# Fitting two helices to elongation factor P

Exposed tyrosines and acidic side chains ask different things of a binder. The rings offer flat surfaces to cover, while the carboxylates need water or a polar partner. This site on elongation factor P from Desulfitobacterium hafniense had both, spread across strands and loops.

Target sequence: MISSNEFKTGLTIEVDNDVYTIIEFQHVKPGKGAAFVRTKLKNVKTGGITERKFNAGEKVPKAHVERREMQYLYKDGDHFVAMDNETYEQTSLTEAQIGDGVKYLKENMNLGILFFNGTVIGVDLPNTVILEVAHTEPGVRGDTATGGSKPATLETGAVVQVPFFVNEGEKLIIDTRTGNYVQRA

Starting binder, 67 residues: QSLAERMAKVRRRFRKQMRQVMKRFRKRAKGGSKAERKKLKAQAKRVRKAAKQNMRRKLRRLLRESQ

Predicted structure:
Amino acid sequence: MISSNEFKTGLTIEVDNDVYTIIEFQHVKPGKGAAFVRTKLKNVKTGGITERKFNAGEKVPKAHVERREMQYLYKDGDHFVAMDNETYEQTSLTEAQIGDGVKYLKENMNLGILFFNGTVIGVDLPNTVILEVAHTEPGVRGDTATGGSKPATLETGAVVQVPFFVNEGEKLIIDTRTGNYVQRA
Amino acid sequence: QSLAERMAKVRRRFRKQMRQVMKRFRKRAKGGSKAERKKLKAQAKRVRKAAKQNMRRKLRRLLRESQ
């Protein structure tokens, strides 16, 4: 249990059987009425953001979330196999557990796996990944100064918008959170 | 446990798990085309190399911690 008076950003708490990360909080002391903490919570599983008020000094369960660093090895059927960097034990992950980031999963990538009560509740990819272009059309002459873009299919199958100067075989830095092209590697 | 025993345990765990990983690659290669088998062999090599590098980093950390 932890008091709302002890809130800080990055702390994980359990609310209504879900695990949340505190991303913002503000202590509020009205001229009249009880003091409270206005809190923005990010659901660890869904990424959804909600706002909630806690009475000052209100006790909430602290979520004991264990993070383990793992190396992604390969896909086996509909599962994604990762190996713990400390114990070397293998864990199978589903597409649902990985979420939208599955499109940027590259062999040997390090993943942060979040456990709560022995179950996987989240998979963190690195913020960026280097991926090779598998296919894209050649750039159209005359488009160089406009900031235009074209689709490119990456080695993982993901499709991203890239500048016209990007060619097949190039390695790109991709933001795994947005799916956006950042720059050539 | 001594440092030597801890490092030996890390190496044993790595070898055990890597044998399982390589066995899975061999199973996946069965029944595949010549091109598919070649791709899987190359992938298996990359996976082993990267995993070995991670194991070596852990061994170096254990050495530093013992000083």
């Amino acid at each position: 249990m932890i008091s709302s008076n002890e809130f800080k950003t990055g702390l994980t708490i359990e609310v209504d059987n879900d695990v949340y990360t505190i991303i913002e909080f503000q202590h509020v002391k009205p001229g009249k009425g009880a003091a409270f903490v206005r809190t923005k919570l990010k659901n660890v599983k869904t990424g959804g953001i909600t706002e909630r008020k806690f009475n000052a000094g209100e006790k909430v369960p602290k979520a004991h979330v264990e993070r383990r660093e793992m190396q992604y090895l390969y896909k086996d059927g509909d599962h994604f196999v990762a190996m713990d960097n400390e114990t070397y034990e293998q864990t199978s992950l589903t597409e649902a557990q990985i979420g939208d980031g599955v499109k940027y999963l590259k062999e040997n990538m390090n993943l942060g796996i979040l456990f709560f009560n022995g179950t996987v509740i989240g998979v963190d990819l690195p913020n960026t990944v280097i991926l090779e272009v598998a296919h894209t059309e050649p750039g159209v002459r005359g488009d160089t100064a406009t900031g235009g873009s074209k689709p490119a299919t990456l080695e993982t199958g993901a499709v991203v918008q890239v500048p016209f100067f990007v060619n097949e075989g190039e390695k790109l830095i991709i933001d795994t959170r947005t799916g956006n092209y950042v720059q050539r590697a | 446990q001594s440092l030597a025993e801890r490092m030996a345990k890390v190496r044993r765990r790595f070898r055990k798990q890597m044998r399982q990983v390589m066995k899975r690659f061999r199973k996946r290669a069965k029944g595949g085309s010549k091109a598919e088998r070649k791709k899987l062999k190359a992938q298996a090599k990359r996976v082993r190399k990267a995993a070995k590098q991670n194991m070596r980093r852990k061994l170096r950390r254990l050495l530093r911690e013992s000083q």

The minibinder laid two helices, rich in arginine and lysine, across the site. Helix 1 met target Y88, M83, L73, Y74 and D76, while helix 2 ran from target E107 and N108 past Q71 to E86. All structures and binding outcomes here came from computer prediction, and none was measured in an experiment. A script chose the mutations, applying each to the running best.

## 1. R46K

Binder R46, in helix 2, formed a salt bridge with target E107 and a backbone hydrogen bond with N108. With lysine there, predicted affinity fell, and the start remained the running best. The complex could no longer be placed reliably. Lysine keeps the charge, so arginine's reach or broad guanidinium group may have helped hold this arrangement.

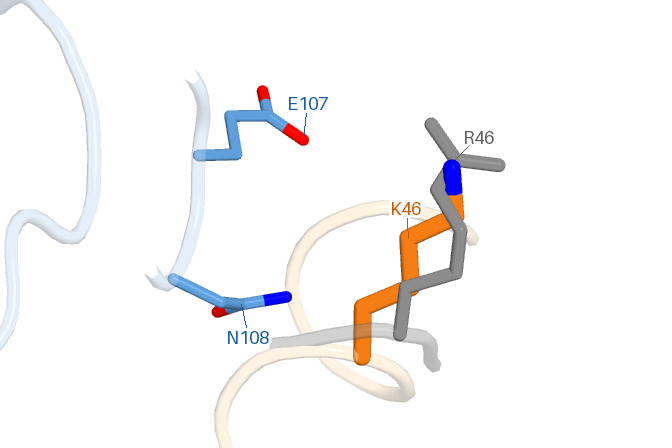
R46K near target E107 and N108, with the old side chain in gray, the new one in orange and target residues in blue. Each close-up shows one of several predicted models, with close polar atoms joined by dashes; the description keeps to bonds found in a majority of the models.

## 2. M55F

M55, also in helix 2, rested against target Y88. The phenylalanine design scored above the start and became the running best. Yet F55 only grazed Y88, and binder K58 lost its hydrogen bond to the backbone of target E86. The contacts did not explain the gain.

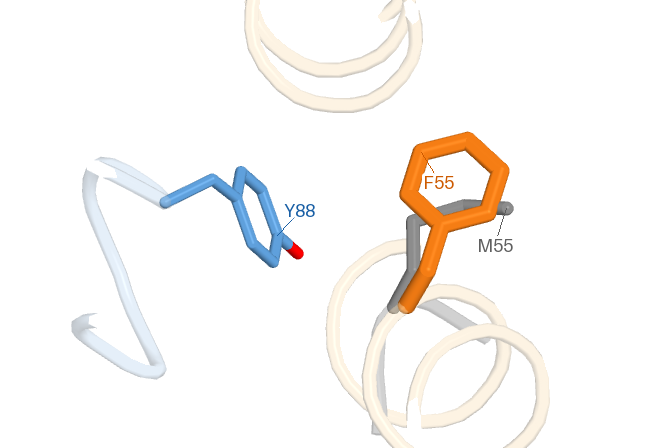
M55F beside target Y88.

## 3. M18N and Q20E

In helix 1, M18 packed against target M83, and Q20 hydrogen-bonded to target Q90. Predicted affinity fell sharply when both were changed, and the pair was dropped. No dependable pose emerged. Asparagine may have spoiled a nonpolar contact, or glutamate may have been repelled by the acidic site; the two effects could not be separated.

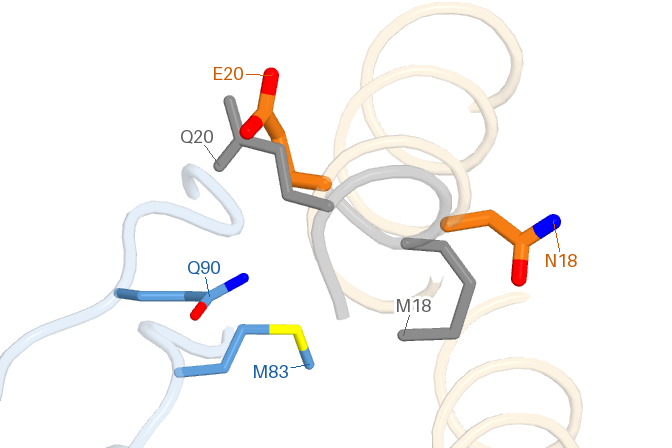
M18N and Q20E with target M83 and Q90.

## 4. Q43Y and F55L

Q43, in helix 2, hydrogen-bonded to target E107, while F55 brushed target Y88. This design scored below the running best and was set aside.

Y43 hydrogen-bonded to the target backbone at Y72, L73 and N108 and packed against L73, E107 and N108. L55 made a backbone hydrogen bond with Y88. Helix 1, however, lost contacts with target Y88, Q90 and M83. Those losses may have outweighed the gains, though neither mutation could be blamed alone.

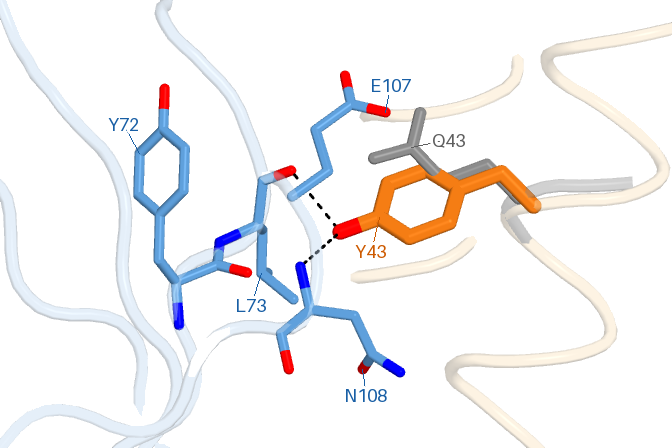
Q43Y with target Y72, L73, E107 and N108, the old binder overlaid on the new pose.

## 5. R24I

R24, in helix 1, made only glancing contact with target Y74. Isoleucine lowered predicted affinity and was not kept, although it did pack against that ring. R24 had paired with target D76 in the starting design, so a positive charge nearby was perhaps worth more than the added packing.

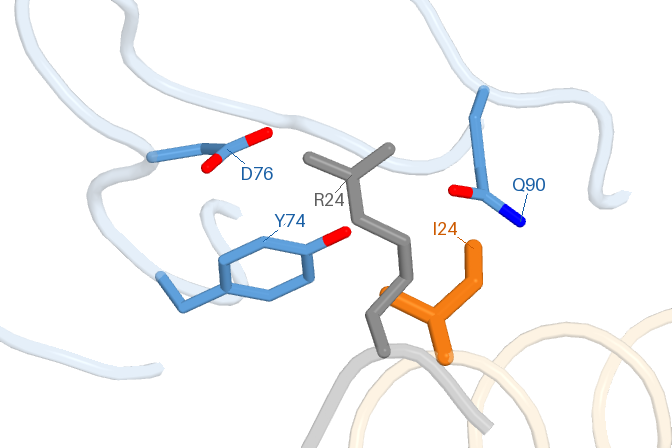
R24I among target Y74, D76 and Q90.

## 6. R13I

Earlier in helix 1, R13 skimmed target E86, T87 and Y88. The isoleucine version scored below the running best, so arginine stayed. I13 packed against Y88, while binder Q43 lost its hydrogen bond to target E107. A flexible, positive side chain may suit this acidic neighborhood better than a branched hydrocarbon.

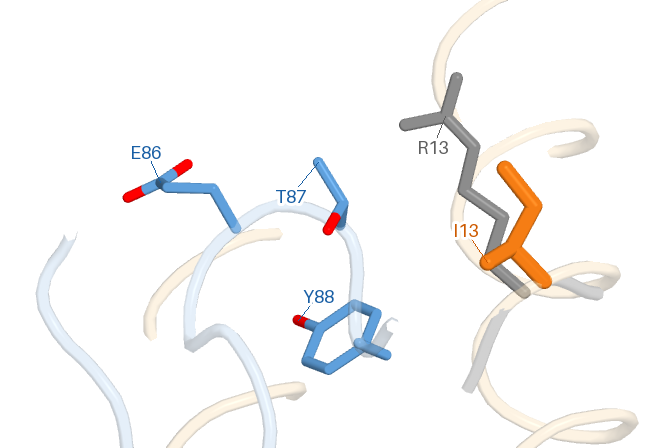
R13I next to target E86, T87 and Y88.

## 7. Q17A and Q20R

Binder Q17 lay against target Y88 and E89, and both Q17 and Q20 hydrogen-bonded to target Q90. Predicted affinity rose, and both mutations entered the running best.

A17 still packed against Y88, while R20 had only faint contact with Q90. Elsewhere, binder R24 settled onto target Y74, and R46 and V47 gained backbone hydrogen bonds with target N108 and Q71, though V21 left target L73. A smaller residue may have let the helices reseat, or the added charge may have helped. Credit belonged to the pair.

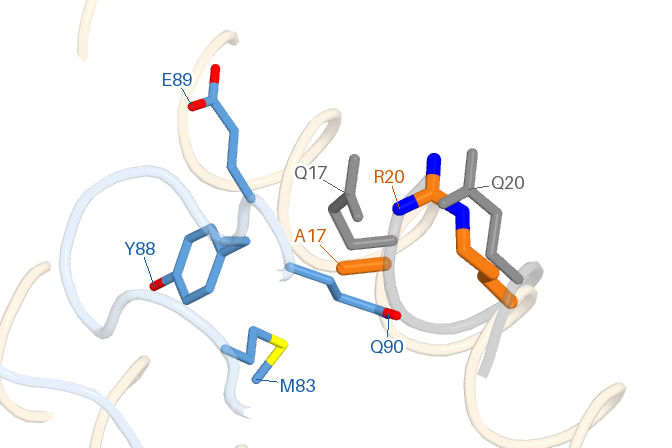
Q17A and Q20R with target M83, Y88, E89 and Q90.

## 8. K58H

K58, in helix 2, packed against target E86 and formed a salt bridge with it. Histidine scored above the running best and was carried forward.

H58 hydrogen-bonded to target E86, Y88 and the backbone of N85, and packed against E86 and Y88. Its compact ring can donate and accept hydrogen bonds, which probably suited this loop better than lysine's flexible tip. Binder R28 also gained a salt bridge with target D76, A17 bonded to Q90 through backbone and V21 met Y74, while the backbone bonds of R46 and V47 disappeared.

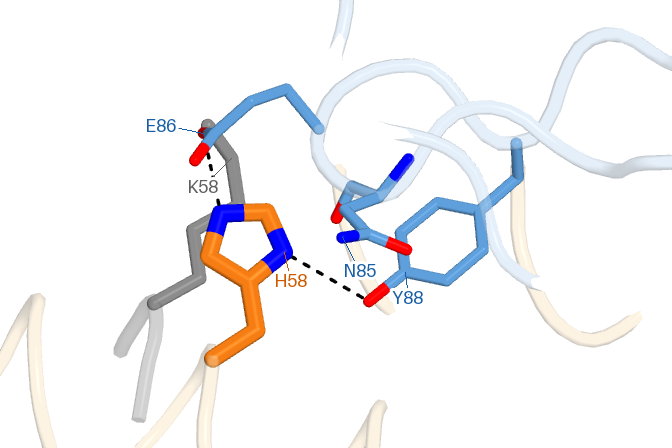
K58H with target N85, E86 and Y88.

## 9. R46I

R46 still held its salt bridge with target E107. Isoleucine left predicted affinity about level and was not adopted. The binder shifted, with I46 packing against target Y74. Binder A17 and M18 replaced V10 and R13 on target Y88, and R20 paired with target E89. This rearrangement may have compensated for the lost bridge.

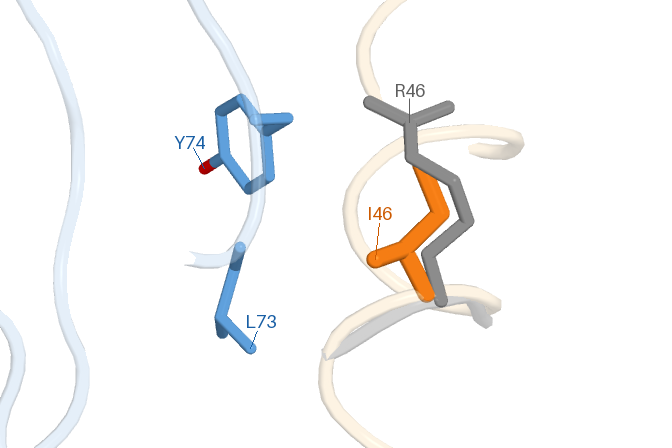
R46I near target L73 and Y74, with the old binder superimposed on the new pose.

## 10. K49R

K49, in helix 2, had no lasting contact with the target. The design scored roughly even with the running best, which stayed in place. Arginine found no steady partner either, presumably because the position lay outside the interface.

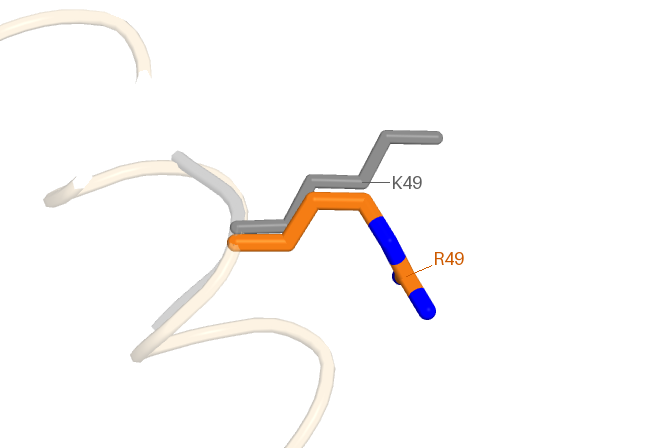
K49R, with no target residue near enough to draw.

## 11. R28K

R28, in helix 1, hydrogen-bonded to the backbone of target K75 and formed a salt bridge with D76. Predicted affinity hardly moved, and R28 was retained. Lysine kept the backbone bond but lost the bridge, while binder R46 and V47 regained their backbone bonds. The bridge appeared dispensable, at least with a positive charge still present.

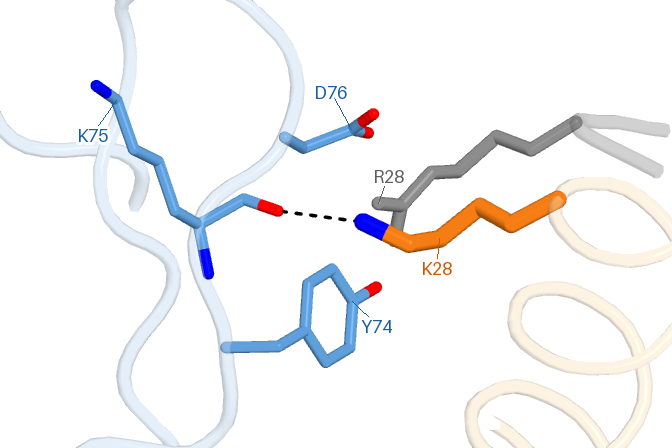
R28K beside target Y74, K75 and D76.

## 12. K49R and A50V

K49 had no steady partner, whereas its neighbor A50 packed against target N108 and made a backbone hydrogen bond with Q71. The pair scored about level with the running best and was not kept. R49 remained unengaged. V50 preserved the N108 packing without the Q71 bond, and binder N54 stopped packing against Q71. The extra bulk seemed tolerable but unproductive.

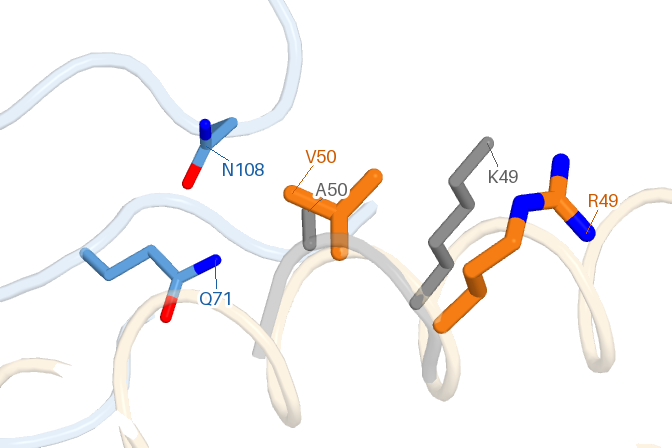
K49R and A50V with target Q71 and N108.

## 13. R13K

R13 now packed against target T87 and Y88. Lysine made little difference to predicted affinity, leaving the running best unchanged. K13 touched both residues only lightly. Set beside the decline with isoleucine, this suggested that charge or flexibility mattered more here than close packing.

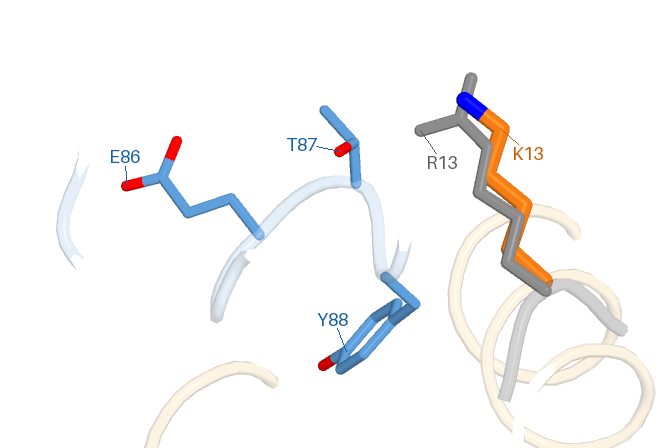
R13K near target E86, T87 and Y88.

## 14. F55M

By now F55 packed against target Y88. Restoring methionine scored about the same as the running best, so phenylalanine stayed. M55 covered Y88 too. Phenylalanine's earlier advantage may have depended on surroundings that had since changed.

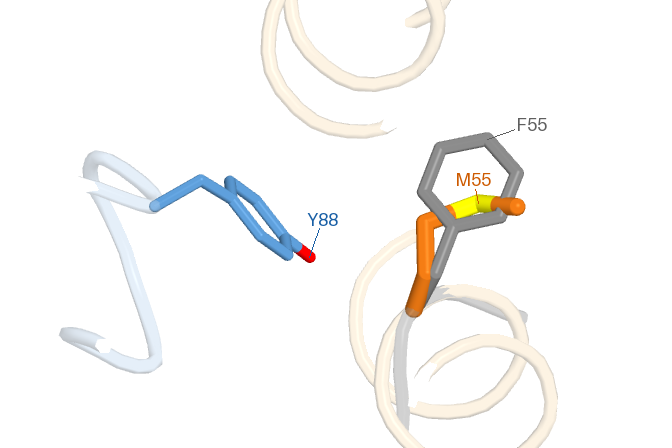
F55M against target Y88.

## 15. R28K and F55I

R28 engaged the target's K75 backbone and D76, and F55 lay on target Y88. Predicted affinity held roughly steady, and neither mutation was carried forward. K28 only grazed K75, I55 packed against Y88, and binder N54 gained a hydrogen bond to target N85. Both positions seemed to accept substitutes of similar chemistry.

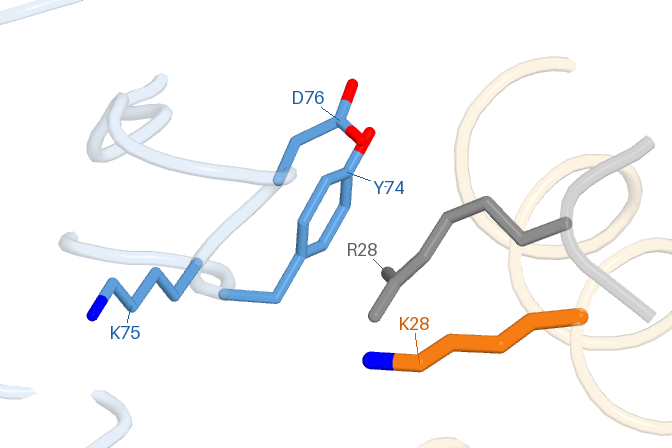
R28K with target Y74, K75 and D76.

## 16. R46M

Methionine replaced R46, the salt-bridge partner of target E107. The design scored below the running best and was discarded. As with isoleucine, the binder shifted, residue 46 packed against target Y74, and R20 paired with target E89. The similar contacts did not explain why methionine fared worse.

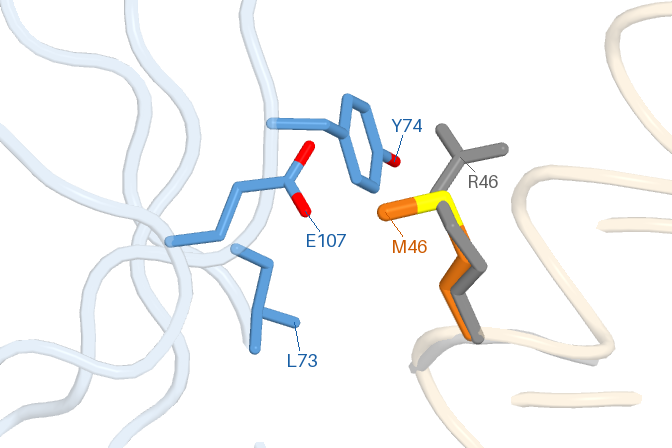
R46M with target L73, Y74 and E107, the old binder laid over the new pose.

## What this target wants

The best design overall was design 8, carrying Q17A, Q20R, M55F and K58H. It scored far above the start, with a confidently predicted interface.

Final binder: QSLAERMAKVRRRFRKAMRRVMKRFRKRAKGGSKAERKKLKAQAKRVRKAAKQNFRRHLRRLLRESQ

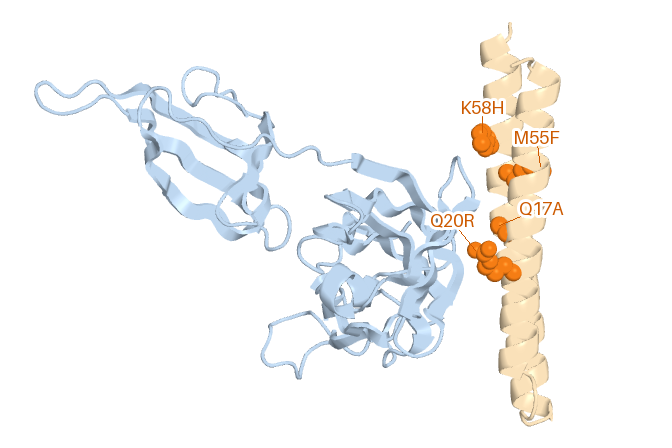
The whole final complex, with the target in pale blue, the binder in pale orange and side chains that differ from the start as orange spheres.

The predictions favored nonpolar cover for the target's tyrosines. Binder V10, F14 and F55 met Y88, while V21, F25 and V47 met Y74, and M18 covered target M83. Most were never varied, so their roles rested on modelled contacts. Position 55 accepted methionine in the improved design, and isoleucine alongside R28K.

Around that patch, the predictions favored polar partners: histidine at 58 for the target's N85–Y88 stretch, and Q43 and N54 for target E107 and Q71. Binder R24 and R28 paired with target D76, R46 with E107, and R61 with E86. Lysine could stand in at 13 or 28, but arginine was the safest choice at 46, where isoleucine broke even only in a shifted pose. Alanine at 17 and arginine at 20 were favored together.

The changes to avoid, by these predictions, were isoleucine at 13 or 24, lysine or methionine at 46, Q43Y with F55L, and especially M18N with Q20E. Trading a positive charge for nonpolar packing never raised predicted affinity on this acidic surface.